# Mutations in a minibinder designed against phosphoheptose isomerase

The target is bacterial phosphoheptose isomerase.

Target sequence: MKAAAELAASAAAMASLAADTAICASVDQAASLVVASLRDGGKLLLCGNGGSAADAQHWAAELVSRFQYDRPGLAAIALTTDSSIMTAIGNDYGYERLFARQIEALGRAGDVLFALSTSGNSPNILAALTTARGMGIGCVGFTGGSGGKMVGLCDIALVMPSTNTARIQEGHEAVGHAICGMIEHQIFPKNATPDVSLDRDLPGGGV

Starting binder sequence: MKEEARRLARRDFSAADYRELRRRLDALAETIGTDPHNVRYLVALKRVVKTVLDGEGSPAERREEARRYLRQVLRR

Predicted starting complex, target first:
Amino acid sequence: MKAAAELAASAAAMASLAADTAICASVDQAASLVVASLRDGGKLLLCGNGGSAADAQHWAAELVSRFQYDRPGLAAIALTTDSSIMTAIGNDYGYERLFARQIEALGRAGDVLFALSTSGNSPNILAALTTARGMGIGCVGFTGGSGGKMVGLCDIALVMPSTNTARIQEGHEAVGHAICGMIEHQIFPKNATPDVSLDRDLPGGGV
Amino acid sequence: MKEEARRLARRDFSAADYRELRRRLDALAETIGTDPHNVRYLVALKRVVKTVLDGEGSPAERREEARRYLRQVLRR
């Protein structure tokens, strides 16, 4: 195994995604769904396991802080970060309920859930989607391969065209960044002049 | 799209009506699927159709689930 071969595989996967007009349209639709929610006073909730838990909090930070330029904060919460909440739920109800219980407590009708599972079969992700659906929360799934069981629970299912976990998670990250950029641009367009956040001398303070 | 959601929340529709709605929603997704004003109703109506036509449970249970969801969407 050589680095060049591994990086070439990643580049080929990315090129395949960019050429897939159906998945790109679904990515655009997912971004617009979040924009609609945020404009209506809702929020984005994100959940995933392992590397996908890191992706969830990574994308939440891109929205709450900033992504490509200074602007006010955007409402997003990763359900993968509060160890006290997670250990309490794990101890009291079992790991399968880890995200579903947080959605029950924090979610509201009109919110959007990003649920990440490379297999599409992670039990705590399926429970999260089931709970979110019952609460009137829009469900966007990030998965791979066949999409697994989660596809039937999602309003928009983003299925990476690979069965390799690393390629799937690379695709998720690229798509997640694209969505963050589209959300940021649609709500706070950079071409709006002047850039009022910089003109206030406290551009970070407003978010 | 909001008016279509309101009609579905108020009336019983036949399975044939839901199949026709599915066709119309698929056609509309190409033109308005990324418009933030309409996208949540488009997505919601597609979930309703899928729940009624392809969901688990009895036909009556699926219709009740779909109508409950649609009322939640219309409140916001």

Every effect described rests on a model's assessment of the interface, so structures and outcomes alike are computed, not measured.

## R76E

The binder's C-terminal R76, which rests against target A109, becomes glutamate. Predicted binding is essentially unchanged, and the starting design remains the parent sequence. E76 makes no lasting contact, suggesting that the packing on A109 contributes little here.

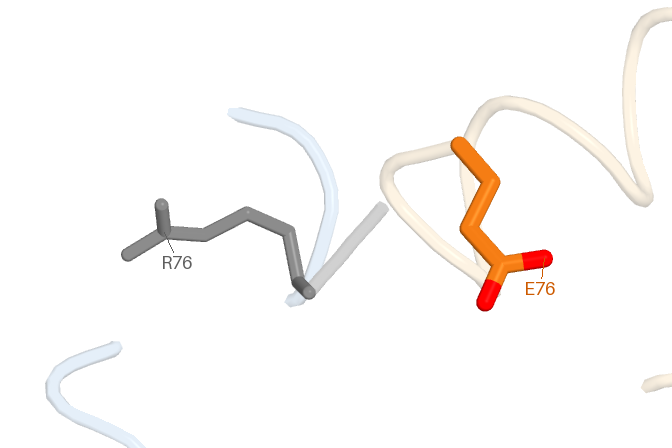
R76E, with the old binder overlaid on the new pose, the old side chain gray and the new one orange; target residues, blue in the close-ups, are too distant to appear. Throughout, dashed lines are the polar contacts of just the one model drawn; the text follows the consensus of the predictions, so the two can differ.

## Q72A

In binder helix 4, Q72 hydrogen-bonds to the backbone of target G134 and G136 and packs against G136. Shortening it to alanine is expected to reduce affinity, so the parent sequence stands. A72 only grazes target A109, and the inability of a methyl group to replace the amide's hydrogen bonds probably explains the loss.

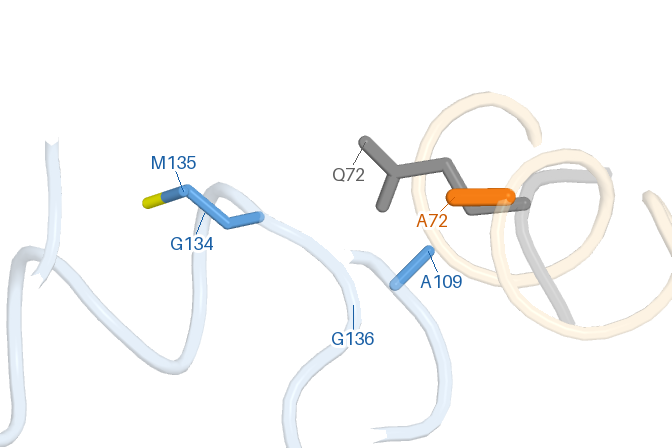
Q72A beside target A109, G134, M135 and G136.

## H37E

This candidate substitutes glutamate for H37, a residue of binder helix 3 with no persistent target contact. The modelled interaction gets stronger, and H37E joins the parent sequence. E37 merely brushes target A36, but binder R76 gains a salt bridge to target D40, so the benefit may be indirect.

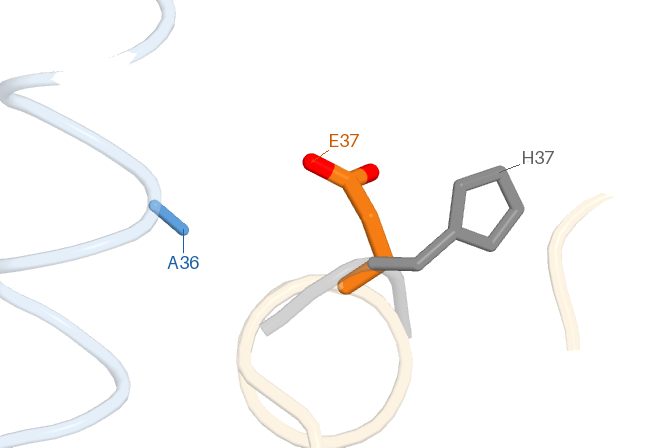
H37E next to target A36.

## D26E

D26, in binder helix 2, does not engage the target, and glutamate lengthens it by one methylene group. By the model, the candidate is about as likely to bind as its parent, and it is set aside. E26 keeps the same charge and likewise finds no partner.

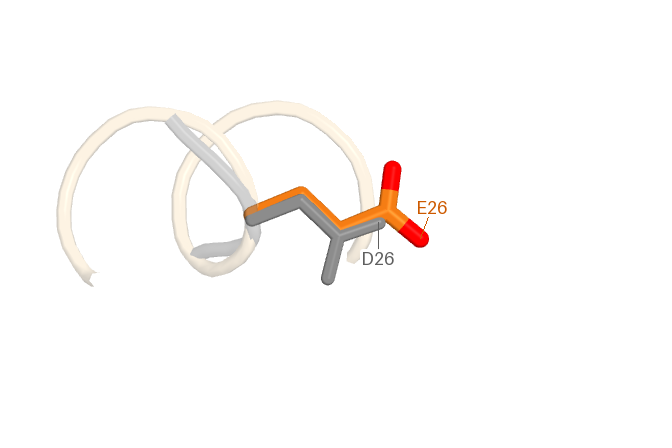
D26E, with no target residue near enough to show.

## E30R

Arginine reverses the charge of binder loop residue E30, which has no stable contact in this parent. Expected affinity hardly moves, and E30 stays. R30 also fails to engage the target, which may be why the reversal matters so little.

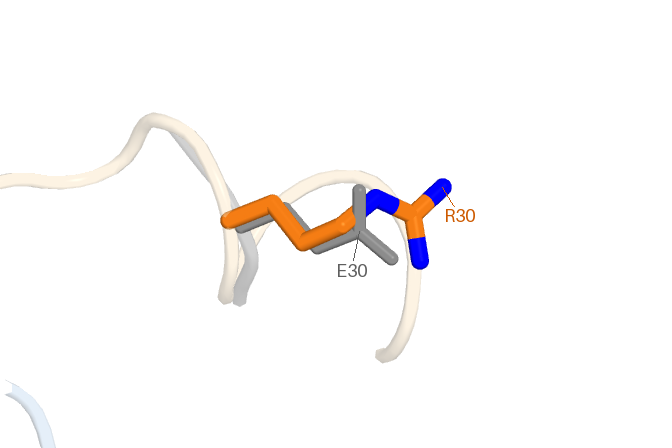
E30R, with no target residue within drawing distance.

## A29H

Histidine replaces A29 of binder helix 2, a residue in glancing contact with target Q29. The mutation is predicted to boost binding and is carried forward.

H29 packs against target A22 and S26 and hydrogen-bonds to S26 and the A22 backbone, while a backbone hydrogen bond links it to target Q29. Neighbouring binder E30 now hydrogen-bonds to target T21 and lies against T21 and A22, although binder P36 loses its packing on target S32. The imidazole ring seems to supply both the reach and the polar atoms needed to extend the interface along this target helix.

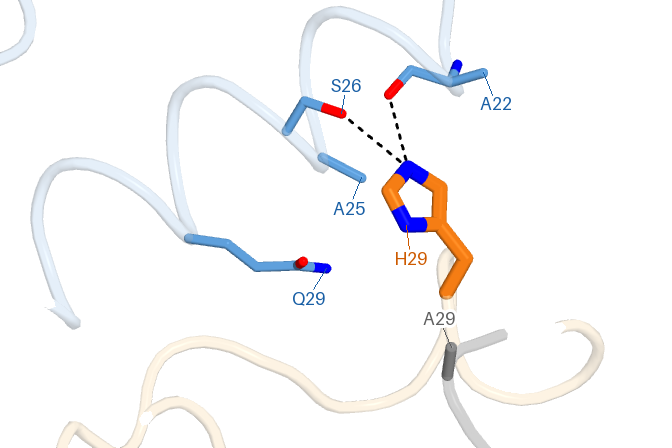
A29H with target A22, A25, S26 and Q29.

## E37D

Binder E37, now close to the like charge of target D40, is shortened to aspartate. The modelled interaction is about as strong as before, so glutamate is retained. D37 has no lasting contact, binder V39 leaves target L33, and binder R76 stops packing on D40 and bonding to its backbone. Relief of charge repulsion might offset these losses, or they may simply be minor.

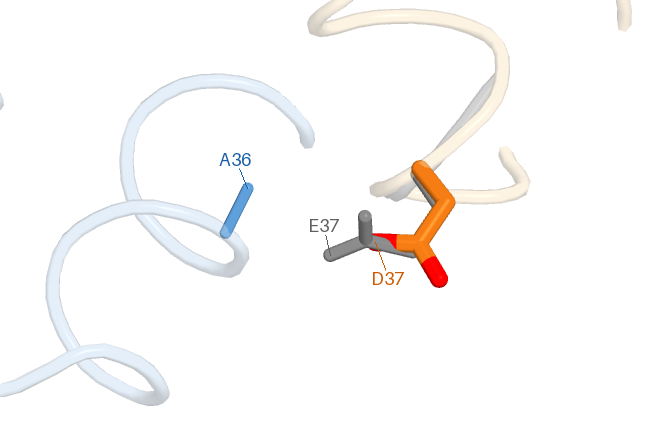
E37D near target A36.

## R47G

R47, in binder helix 3, forms a salt bridge with target D155 and hydrogen-bonds to the backbone of target R133 and I137. It also packs against R133 despite their shared charge. Mutation to glycine is expected to reduce affinity sharply and is rejected. The model can no longer place the binder with confidence. Removing the side chain probably eliminates an anchor, and glycine may also loosen the helix.

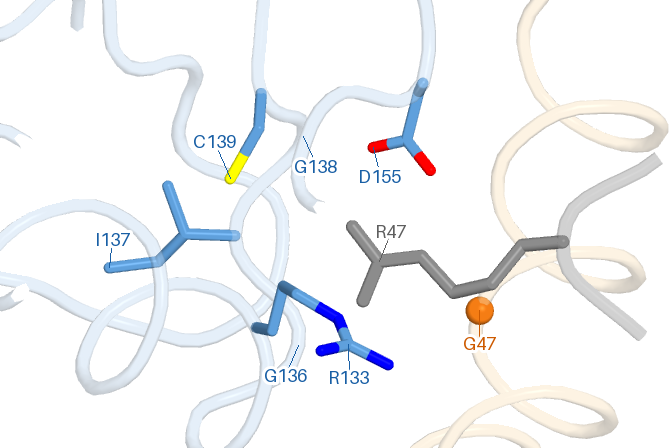
R47G with target R133, D155 and the stretch from G136 to C139.

## L28E

L28 of binder helix 2, which has no consistent target contact, becomes glutamate. This candidate is less likely to bind, by the model, and leucine stays. E28 does not engage the target either, while binder P36 and R47 gain packing on target S32 and D155, respectively. These contacts do not explain the result; a charge in place of a hydrophobic side chain may disturb the binder's own fold.

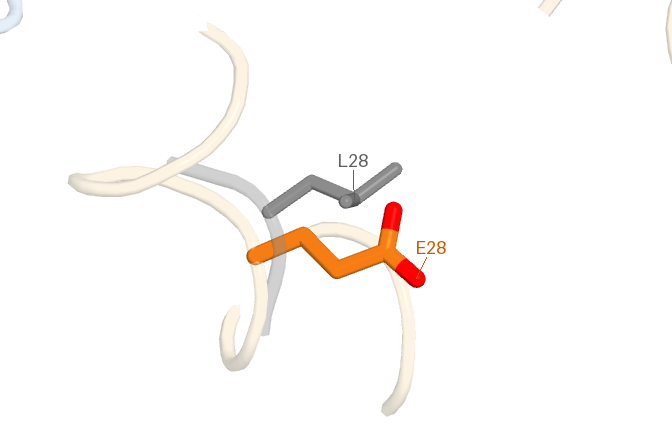
L28E, with no target residue close enough to appear.

## P36A

Alanine takes the place of P36 in binder helix 3, where the proline ring sits against target V35 and A36. Predicted binding holds level, and the parent sequence is kept. The alanine covers the same two residues, though binder V39 loses contact with target L33. A small nonpolar side chain apparently suffices for this patch.

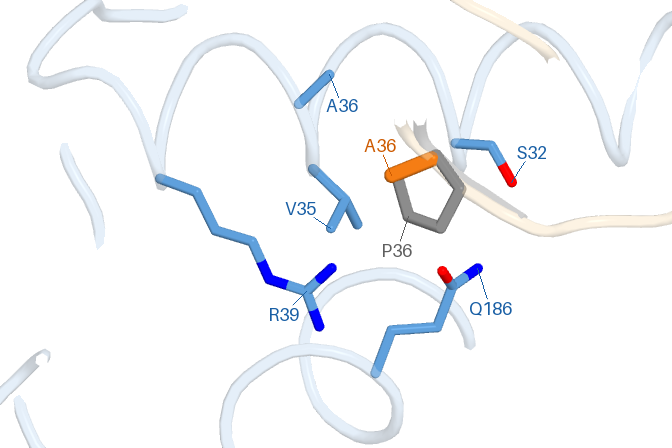
Binder P36A among target S32, V35, A36, R39 and Q186.

## H29D

Binder H29, which contacts target A22, S26 and Q29, is changed to aspartate. The modelled interaction gets much weaker, so histidine is retained. D29 makes only a hydrogen bond to target Q29. Binder E30 loses its hold on target T21 and A22, while binder P36 returns to target S32. Aspartate presumably lacks the size and ring surface to support the extended interface, and its charge may be unwelcome.

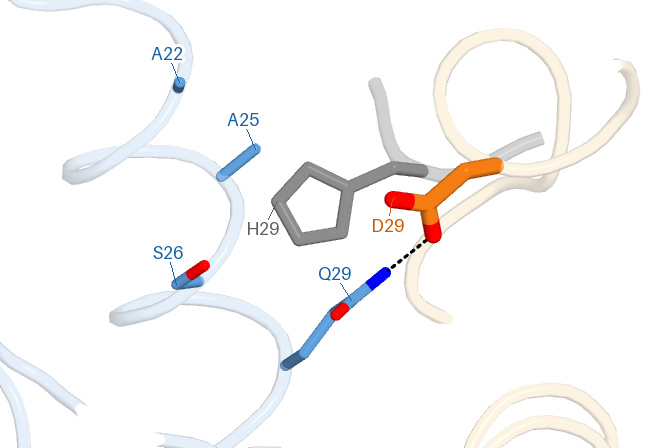
H29D alongside target A22, A25, S26 and Q29.

## R47E

This mutation reverses the charge of binder R47, the partner of target D155 and of the R133 and I137 backbone. It is predicted to diminish binding greatly and is discarded. No reliable arrangement of the complex emerges, but a carboxylate would plausibly repel D155 and could not donate hydrogen bonds to backbone carbonyls.

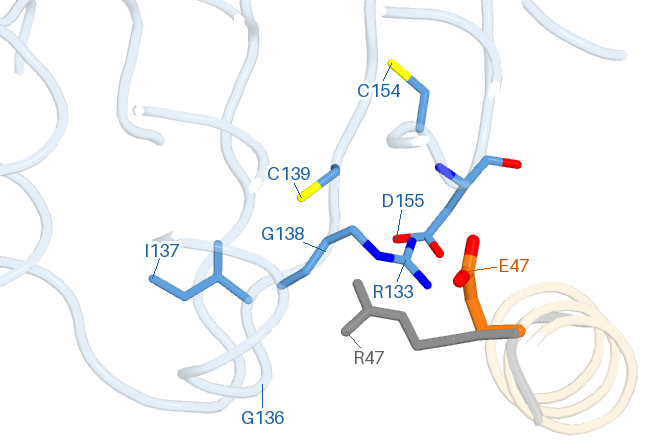
R47E overlaid on the parent's pose, with target residues including R133, I137, C154 and D155.

## R47K

Lysine offers a different positive group at binder position 47, where arginine links target D155 with the backbone of R133 and I137. By the model, the candidate is far less likely to bind, and arginine stays.

K47 keeps the salt bridge and packs on D155, but it lacks the backbone hydrogen bonds and remains near the positive charge of R133. Binder Y69 also loses its packing on target G136, and binder R76 its bond to the target D40 backbone. Charge alone therefore seems insufficient: the site appears to need arginine's flat guanidinium group, which can serve several acceptors at once.

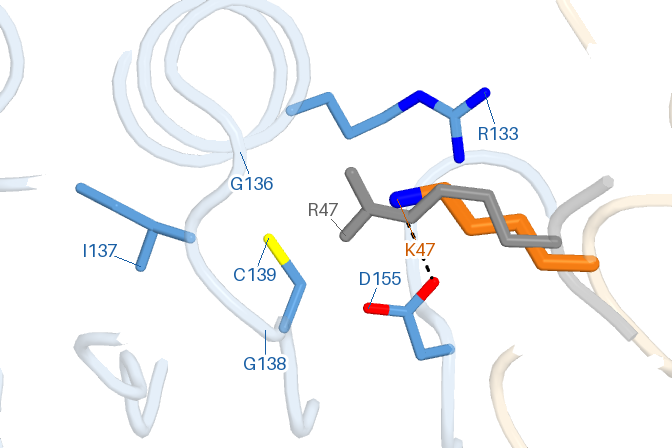
R47K facing target R133, G136 to C139, and D155.

## R47W

Tryptophan is substituted for binder R47, in the site formed by target R133, I137 and D155. Expected affinity falls steeply, leaving the parent sequence in place. The binder's position is too uncertain to assign contacts. Aromatic bulk is probably no replacement for arginine's combination of charge and hydrogen bonding.

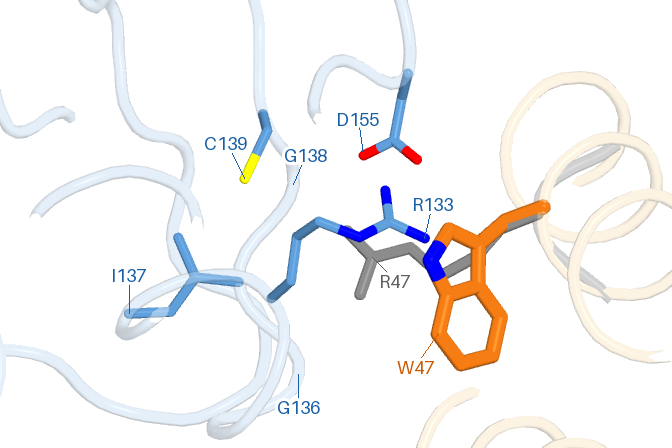
R47W superimposed on the parent's pose, with target R133, G136 to C139, and D155.

## Q72A with H37E and A29H

Binder Q72 is again changed to alanine, this time in a parent where it only skims target A109, M135 and G136. Predicted binding is about the same, and the mutation is not adopted. A72 has no stable contact, and binder R76 loses its bond to the target D40 backbone. The glutamine's earlier hydrogen bonds are already absent from this parent, which likely explains why the same mutation is now tolerated.

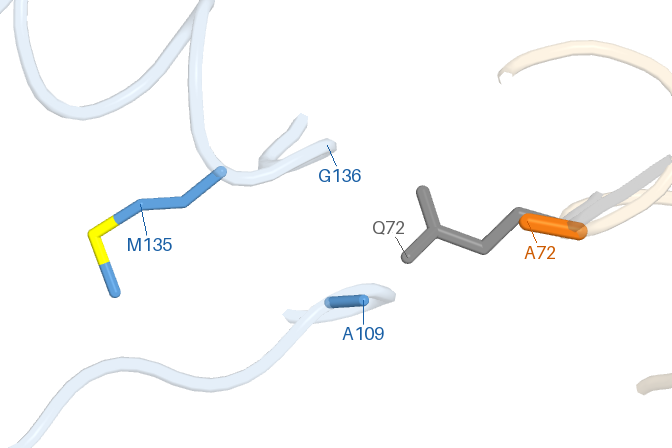
Q72A with target A109, M135 and G136.

## V43Y

V43 of binder helix 3, nestled against target L33, D155 and I156, is enlarged to tyrosine. The modelled interaction gets neither clearly stronger nor weaker, and valine remains. Y43 packs on target Q29, D155 and I156 and hydrogen-bonds to Q29, but no longer contacts L33. Binder I32 and V39 lose their packing on target Q29 and L33, respectively, so gains and losses may cancel.

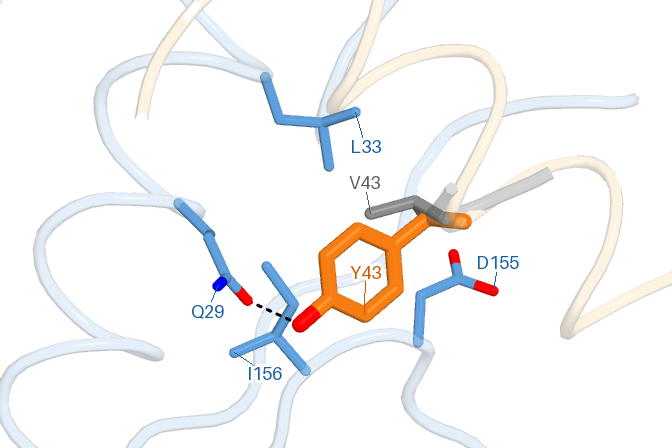
V43Y amid target Q29, L33, D155 and I156.

## D17E and L42Y

This candidate puts glutamate at D17 in binder helix 2, which has no regular target contact, and tyrosine at L42 in helix 3, which lightly touches target Q29. The pair is expected to enhance affinity, and both are kept. E17 stays free of the target, whereas Y42 packs against Q29; binder V39 loses contact with target L33. An aromatic face can suit a glutamine side chain, but neither mutation is tested alone, so the gain cannot be assigned to either.

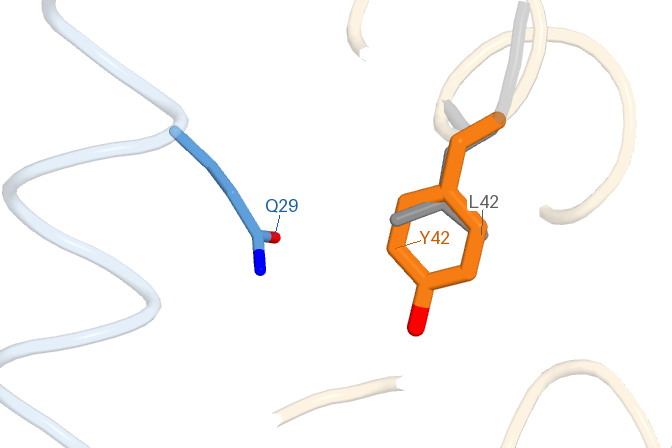
L42Y beside target Q29.

## H37E, A29H, D17E and L42Y together

The best design overall carries these four mutations and is, by the model, far more likely to bind than the starting design.

Final binder sequence: MKEEARRLARRDFSAAEYRELRRRLDALHETIGTDPENVRYYVALKRVVKTVLDGEGSPAERREEARRYLRQVLRR

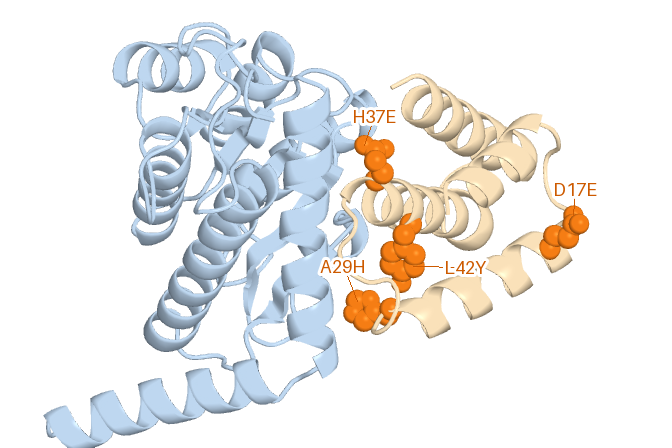
The whole final complex, with the target pale blue, the binder pale orange and side chains that differ from the start as orange spheres.

The predictions favor arginine at binder position 47, pairing with target D155 while bonding to the backbone of R133 and I137. They also favor histidine at position 29, which engages target A22 and S26 and accompanies the contact of binder E30 with target T21. Glutamate or aspartate suits position 37, and Y42 with E17 is favored as a pair.

The packing positions look more permissive: binder position 36 accepts proline or alanine against target V35 and A36, and position 43 accepts valine or tyrosine against target D155 and I156. Binder Q72 seems to matter when it bonds to the target backbone. In the final model, binder R40 and R76 form salt bridges with target D40, and binder K50 bonds to the backbone of target G152, though no candidate isolates the worth of these bonds.

The predictions argue against replacing binder R47, even with lysine, and against introducing aspartate at position 29 or glutamate in place of the hydrophobic L28.